Designing a nanobody against an actinomycete acyl carrier protein

The starting design is a nanobody of 122 residues, modelled against a helical surface and adjoining loops of an acyl carrier protein from Actinomycetes. All structures and binding effects here are computed, and none has been measured. Numbering runs sequentially along each chain, without an antibody scheme.

Target: MSTDMGTDVGTDVLKDIVGMLVDVVGEDFLLDLDVGLDTTFNEDLALESIEFVALAEKLQRRYGERVEFAAFIAGMDLDQIMRMTVGDLVRHVESRLRPAGL

Starting nanobody: QVQLQESGGGLVQAGGSLRLSCAASGNTDNILYMGWYRQAPGKEREFVASISSDGSTNYADSVKGRFTISRDNAKNTVYLQMNSLKPEDTAVYYCAVLLLRPIRGLRASSYWGQGTQVTVSS

Co-folded model of the target and the binder:
């Protein structure tokens, strides 16, 4: 009946990340929530480093070792980490799950 | 667009019970969370209870053990069973959903009902 937008890996990954964010920061997070690919973890979501580590652990458990979060973070300087968006994380996970794009 | 219809509020004596319902209609395909918030006069809106799409629940400490949230996925309806009501539970209760939509590459946004009054007399 409905068009299944969930066949896009990016759609599924964003859905997972949003659910994990609610888990990590709590239900007060839902009050005026509007999260898209341009949303920053630091400025827009005010995610503390411990909360970001918890998010990364949840993603590792969901998707396995192939997403390589430690390497992803190690490849960023401090300014990049401070400006990281939800979209940056989605694209990283997509790149680790998707076969080489043709 | 999603539309939320709350029902079940009213006046009840302390120690009594009420059951609130919130039916979601319209574009409901990707509801991630459904929940209840409340706002008493002169206070900020506060979280009461939530249920995720996988059935996981959470409660504010002030209602733990007295309130139970449940969901009928077939009807996209969330319920709040409120037992052992206290005058402090007097508030407008709002239903809220977190909906994932394919807008501008995909966004998760919150939508709110109009609220239903619960009044607990001592």
């Amino acid at each position: 009946m409905s068009t299944d937008m969930g066949t896009d890996v990016g759609t599924d990954v964003l859905k997972d990340i949003v659910g994990m964010l609610v888990d990590v920061v709590g239900e007060d997070f839902l009050l005026d929530l509007d999260v898209g690919l341009d949303t920053t973890f630091n400025e827009d979501l005010a995610l503390e480093s411990i909360e970001f580590v918890a998010l990364a652990e949840k993603l590792q458990r969901r998707y396995g070792e192939r997403v390589e979060f430690a390497a992803f973070i190690a490849g960023m300087d401090l300014d990049q980490i401070m400006r990281m968006t939800v979209g940056d994380l989605v694209r990283h996970v997509e790149s680790r799950l998707r076969p080489a794009g043709l | 667009q999603v539309q939320l219809q709350e029902s079940g509020g009213g006046l009840v004596q302390a120690g009594g019970s009420l059951r609130l319902s919130c039916a979601a209609s319209g574009n409901t395909d990707n509801i991630l969370y459904m929940g209840w918030y409340r706002q008493a006069p002169g206070k900020e809106r506060e979280f009461v209870a939530s249920i995720s799409s996988d059935g996981s629940t959470n409660y504010a400490d002030s209602v733990k053990g007295r309130f139970t949230i449940s969901r009928d996925n077939a009807k996209n309806t969330v319920y709040l069973q409120m037992n052992s009501l206290k005058p402090e539970d007097t508030a407008v209760y709002y239903c809220a959903v977190l909906l994932l939509r394919p807008i501008r590459g995909l966004r998760a946004s919150s939508y709110w009902g109009q609220g239903t009054q619960v009044t607990v007399s001592s």

The nanobody's CDR3 lies across the target's Thr11, Leu14, Lys15 and Val18 and follows the loop from Leu33 to Gly36. CDR1 rests on Lys15, Val18, Val22 and Leu30. Nanobody Tyr37, Ser50 and Asn58 hydrogen-bond to target Glu27, while Trp112 meets target Leu31. Substitutions are all in the nanobody, and each variant is built on and compared with the running best, initially this design.

R107N with A108I is predicted to impair binding. In CDR3, Arg107 forms salt bridges with target Asp34 and Asp38, while Ala108 touches Val18 and makes a backbone hydrogen bond with Val35. The variant has no reliable placement, so its contacts are unknown. Lost charge or added bulk could be responsible.

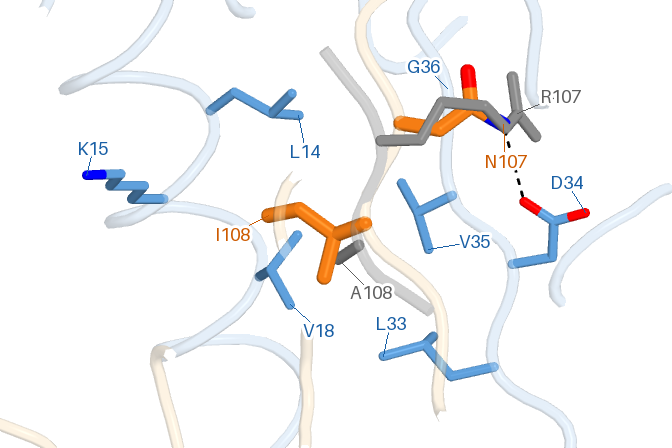
R107N and A108I near target Val18, Asp34 and Val35, with old side chains gray, new ones orange and target residues blue. Only one of the repeated predictions is pictured each time, with dashes for its possible hydrogen bonds; the text follows the consensus of the predictions, so the two can differ.

L106I with R107K is disfavored by the calculation. Leu106, also in CDR3, rests against target Thr11 and Leu14. Although these substitutions preserve hydrophobicity and charge, the binding mode becomes uncertain, suggesting that shape matters at one or both positions.

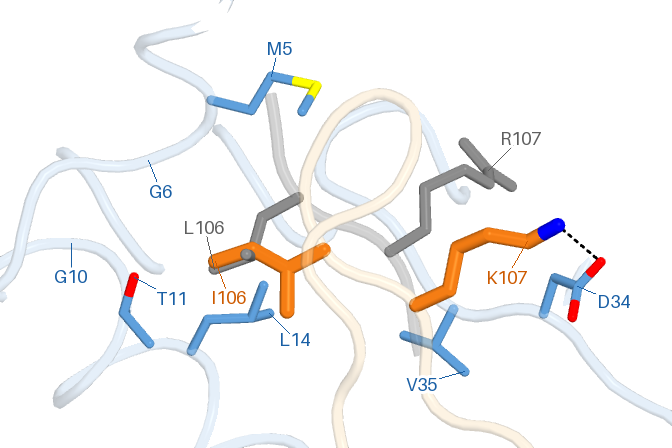
L106I and R107K beside target Thr11, Leu14 and Asp34.

Combining L106M and S110F is predicted to impair binding. Ser110 in CDR3 hydrogen-bonds to the backbone of target Leu30 and Leu33. No dependable pose emerges. A phenyl ring may crowd this close approach, though methionine could also fit less well than leucine.

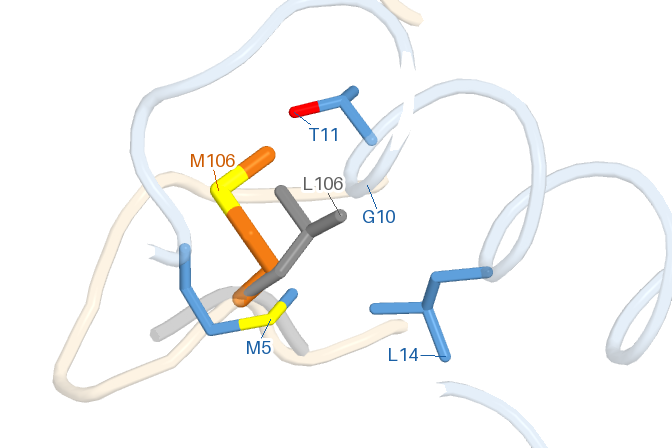
L106M near target Gly10, Thr11 and Leu14.

D29S with A108V leaves predicted binding about the same. Position 29 in CDR1 has no lasting contact before or after. Val108 keeps alanine's contacts and adds target Leu14, so there seems to be room for slightly more bulk. The starting design remains the running best.

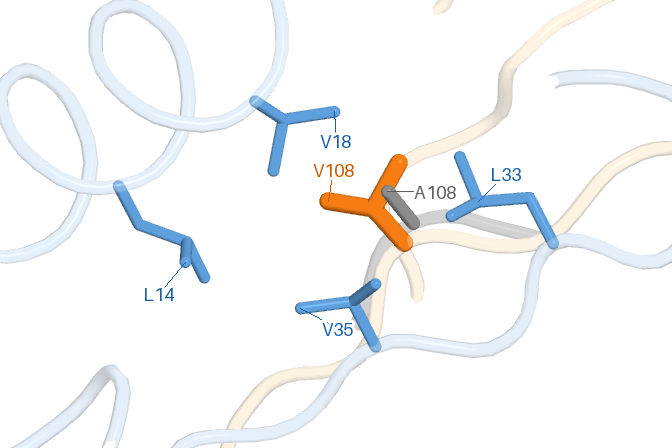
A108V among target Leu14, Val18, Leu33 and Val35.

The calculation disfavors L106N with R107F, and cannot place the variant reliably. Asparagine brings a polar amide to a position beside target Leu14, and phenylalanine cannot pair with the target's aspartates. Either mismatch might explain the loss.

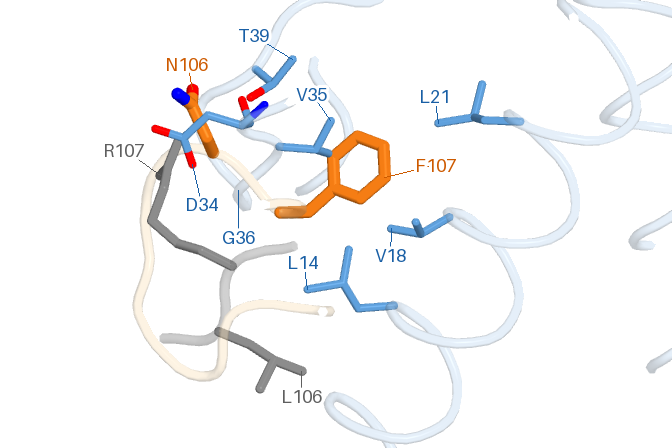
L106N and R107F, overlaid on the earlier design's pose, near target Leu14, Asp34 and Val35.

L100V with P102R, both in CDR3, is predicted to improve binding. Leu100 touches only target Lys15, whereas the shorter valine also meets Thr11 and Leu14. Arg102 brushes Thr7, Gly10 and Thr11, where proline had no steady contact. Nanobody Leu106 additionally reaches target Gly10 and Leu37, suggesting that the loop settles more snugly. The pair becomes the running best.

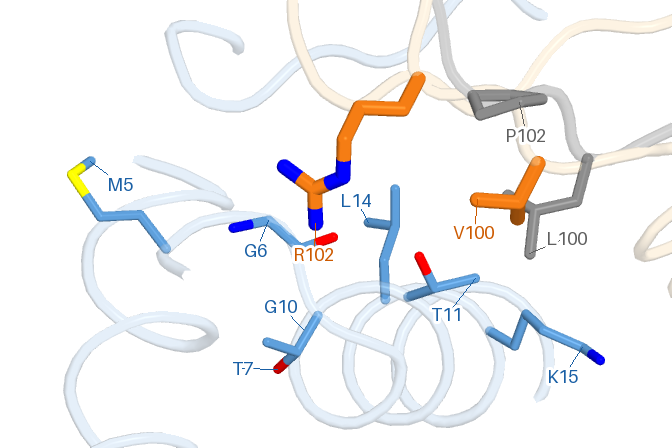
L100V and P102R beside target Thr7, Gly10, Thr11, Leu14 and Lys15.

S110D alone is predicted to impair binding severely. Serine's contacts with the target backbone give way to an undefined pose. A carboxylate probably suits this spot poorly, since it would face backbone oxygens close to the target's own Asp32.

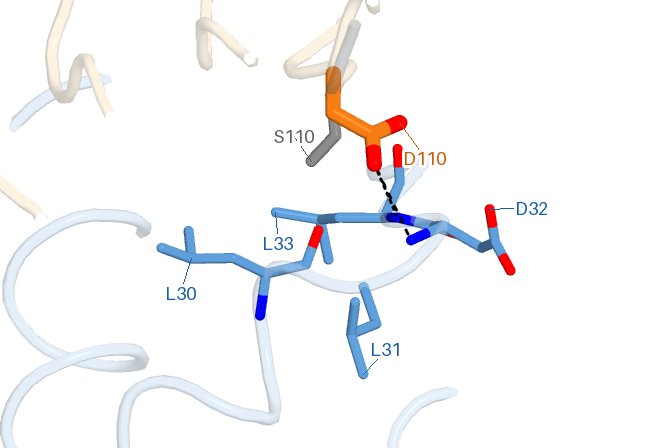
S110D next to target Leu30, Leu31, Asp32 and Leu33.

S56R with S109R makes little difference to predicted binding. Arg56 in CDR2 forms a salt bridge with target Asp23, where serine had no stable partner. In CDR3, Arg109 replaces a hydrogen bond to Asp34 with packing and a salt bridge. Exposed ion pairs often gain little over contact with water, which may apply here. The pair is not kept.

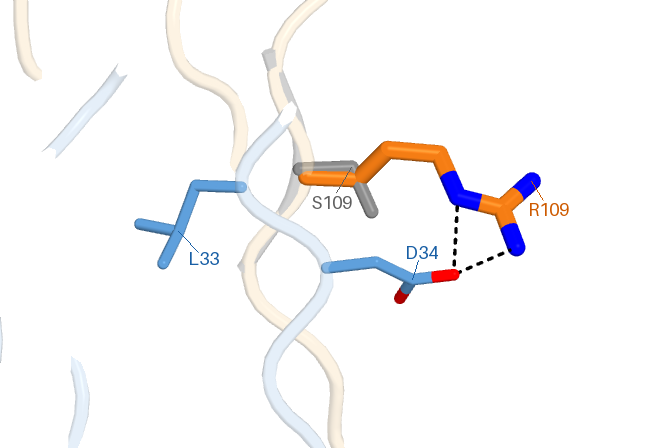
S109R beside target Leu33 and Asp34.

L106F with R107H is strongly disfavored by the calculation, with no trustworthy pose. Leu106 now fits among target Gly10, Thr11, Leu14 and Leu37, where a ring may be too large. Histidine, shorter than arginine and mostly neutral, is also a poor prospect for pairing with Asp34.

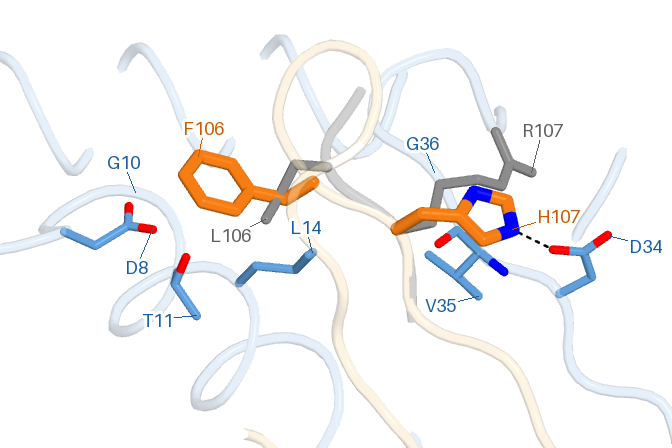
L106F and R107H near target Gly10, Thr11, Leu14 and Asp34.

For Y33F with S109P, a large loss of binding is predicted. Tyr33 in CDR1 leans on target Val22, and Ser109 hydrogen-bonds to Asp34. The variant's placement is unresolved. Phenylalanine removes only a hydroxyl, while proline removes a hydrogen-bonding group and constrains the backbone, making it the likelier cause.

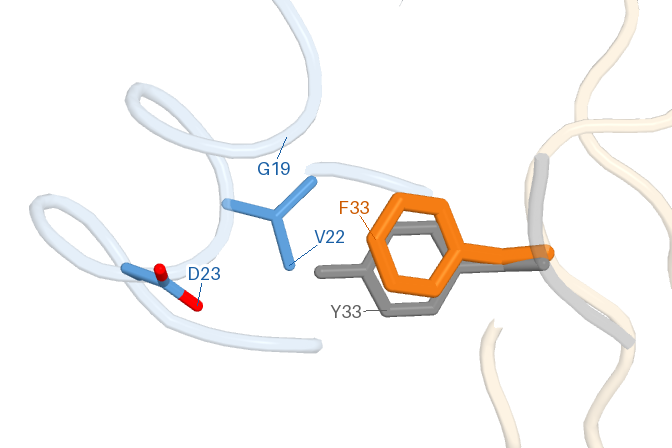
Y33F, superposed on the earlier design's pose, near target Gly19, Val22 and Asp23.

R102K with R107Q is predicted to impair binding. Lys102 trades arginine's glancing contacts for a salt bridge to target Asp8. Gln107, however, loses the bridge to Asp34 and only grazes Val35 and Gly36. That loss plausibly outweighs the new ion pair.

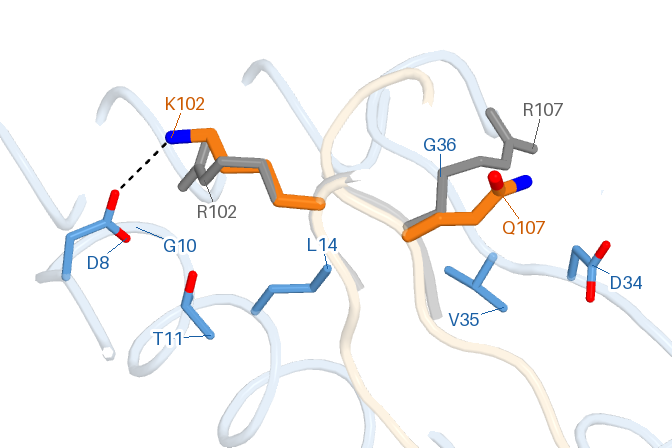
R102K and R107Q with target Asp8, Asp34, Val35 and Gly36.

The calculation heavily disfavors N30S with R107D, and finds no convincing arrangement. Asn30 in CDR1 only skims target Thr11 and Lys15. The charge reversal is more suspect, because it would replace attraction to target Asp34 with repulsion.

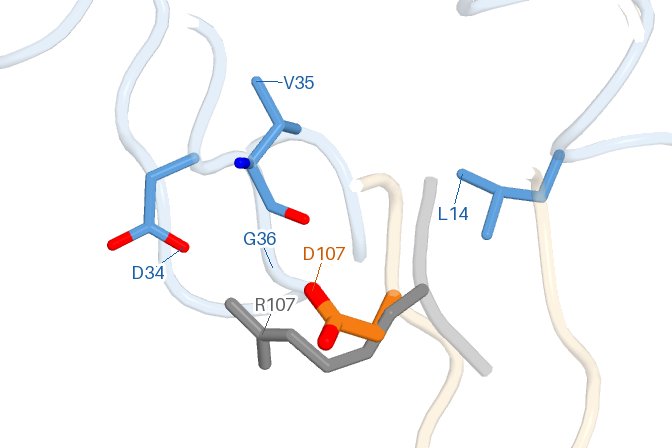
R107D near target Leu14, Asp34, Val35 and Gly36.

With I103V, predicted binding is essentially unchanged. This CDR3 position makes no persistent target contact with either side chain, so removing a methyl group presumably matters little. The running best keeps isoleucine.

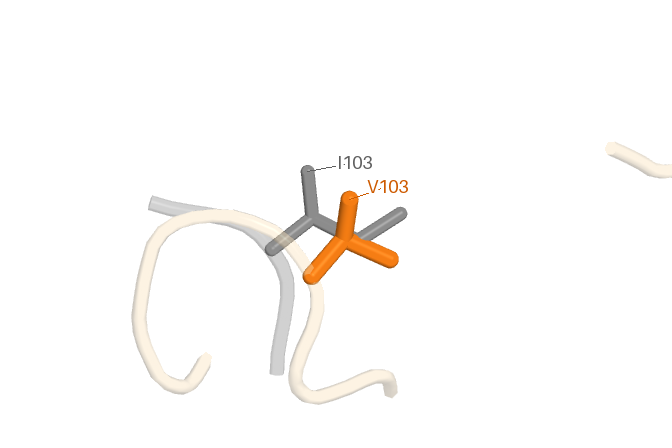
I103V, with no target residue near enough to draw.

S56R by itself is about neutral in the calculation. Arginine again reaches target Asp23, which serine does not, showing that an extra modelled salt bridge need not help. It is not carried forward.

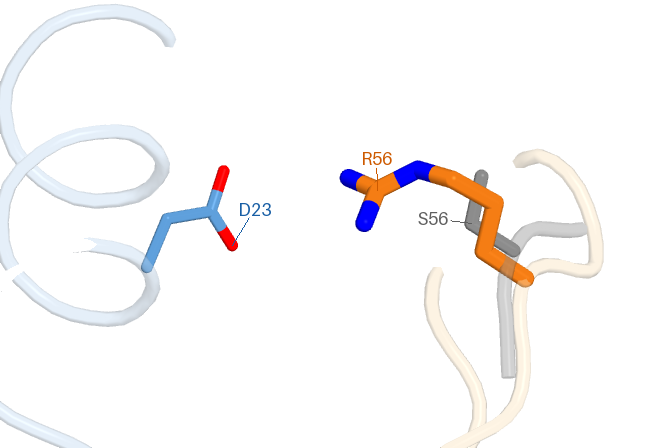
S56R beside target Asp23.

Y33F with S109R is favored by the calculation and becomes the running best. Phe33 keeps tyrosine's contact with target Val22, and Arg109 lies against and ion-pairs with Asp34 in place of serine's hydrogen bond. Phenylalanine is evidently acceptable, strengthening the earlier suspicion of proline. Since S109R brought no gain alongside S56R, the more hydrophobic ring may contribute, but neither substitution is tested alone.

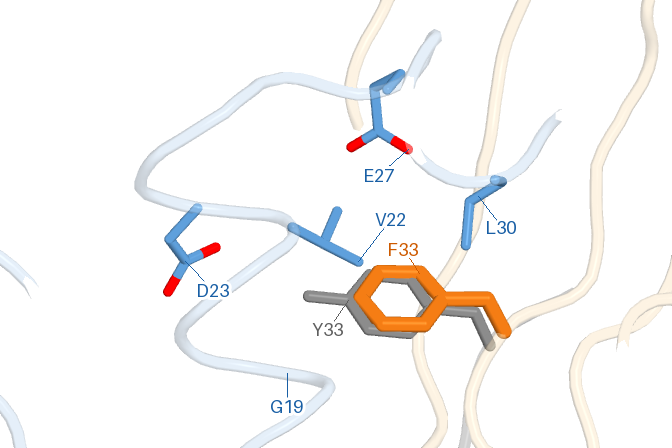
Y33F among target Val22, Glu27 and Leu30.

L32V with S110G is predicted to improve binding. In CDR1, Val32 keeps leucine's contact with target Val18 but releases Lys15. Gly110 gives up serine's hydrogen bonds and only brushes Leu31 and Leu33. Elsewhere, nanobody Phe33 gains target Glu27 and Leu31, and Asn30 settles on Thr11, while Leu98 loses target Leu33 and Arg107 loses Val35. The smaller residues may let the nanobody reseat itself. Both enter the running best.

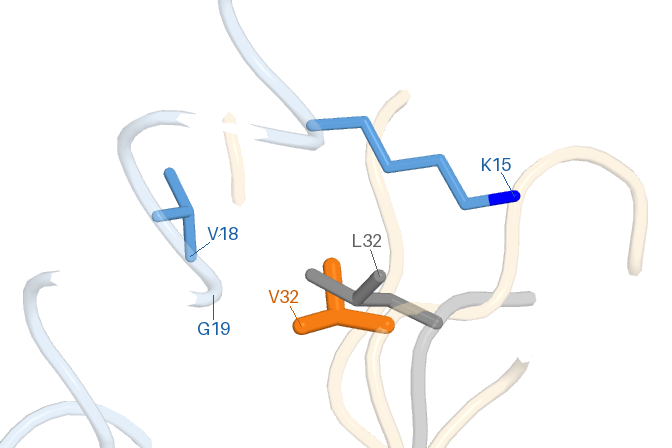
L32V near target Lys15, Val18 and Gly19.

S53L, in CDR2, is disfavored by the calculation and dropped. Serine and leucine each make only marginal contact with target Lys15, so the contacts offer no clear explanation.

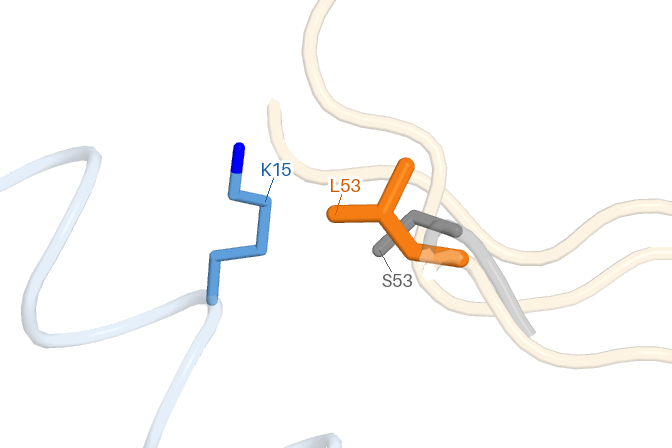
S53L beside target Lys15.

R101Q is predicted to improve binding and is kept. Neither side chain at this CDR3 position steadily touches the target. Nanobody Ser50 gains packing against target Glu27, but the contacts do not reveal why this substitution helps.

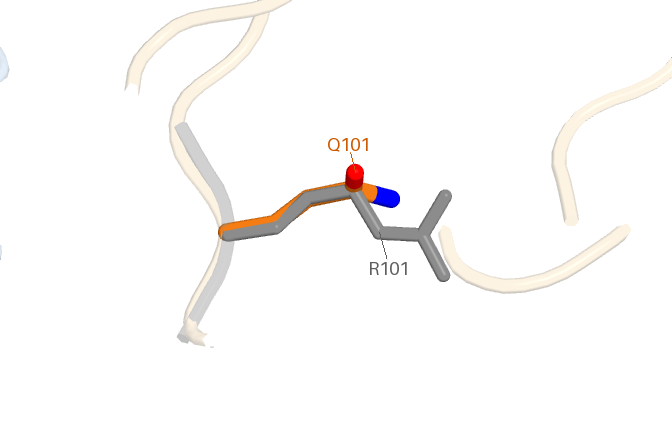
R101Q, with no target residue within drawing range.

The overall best design carries L32V, Y33F, L100V, R101Q, P102R, S109R and S110G. It is predicted to bind far better than the starting design, with a confidently modelled interface.

Final nanobody: QVQLQESGGGLVQAGGSLRLSCAASGNTDNIVFMGWYRQAPGKEREFVASISSDGSTNYADSVKGRFTISRDNAKNTVYLQMNSLKPEDTAVYYCAVLLVQRIRGLRARGYWGQGTQVTVSS

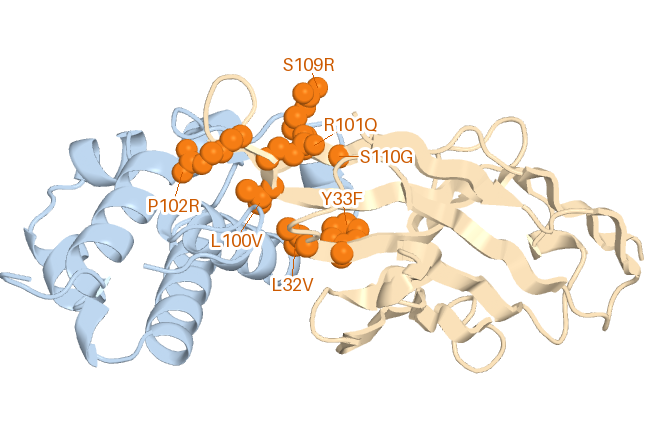
The final complex, with the target pale blue, the nanobody pale orange and the changed side chains as orange spheres.

The predictions favor compact hydrophobic side chains against the target's helix around Leu14 and Val18, supplied by nanobody Val32, Leu98, Val100, Leu106 and Ala108. Phe33 covers target Val22 and Leu31, with Trp112 also on Leu31. Target Glu27 takes hydrogen bonds from nanobody Tyr37, Ser50 and Asn58, though these positions are untested. Positive side chains meet the acidic edges: in the final model, nanobody Arg107 pairs with target Asp34, Arg102 with Asp8 and Arg45 with Asp32, while Arg109 lies against Asp34.

The calculations favor retaining Leu106 and Arg107, since every variant replacing either fares worse, although each carries two substitutions. They also favor a small, uncharged residue at 110, and argue against aspartate there and probably against acid at 107, proline at 109 and leucine at 53. An added peripheral salt bridge, as from position 56, brings no predicted gain by itself.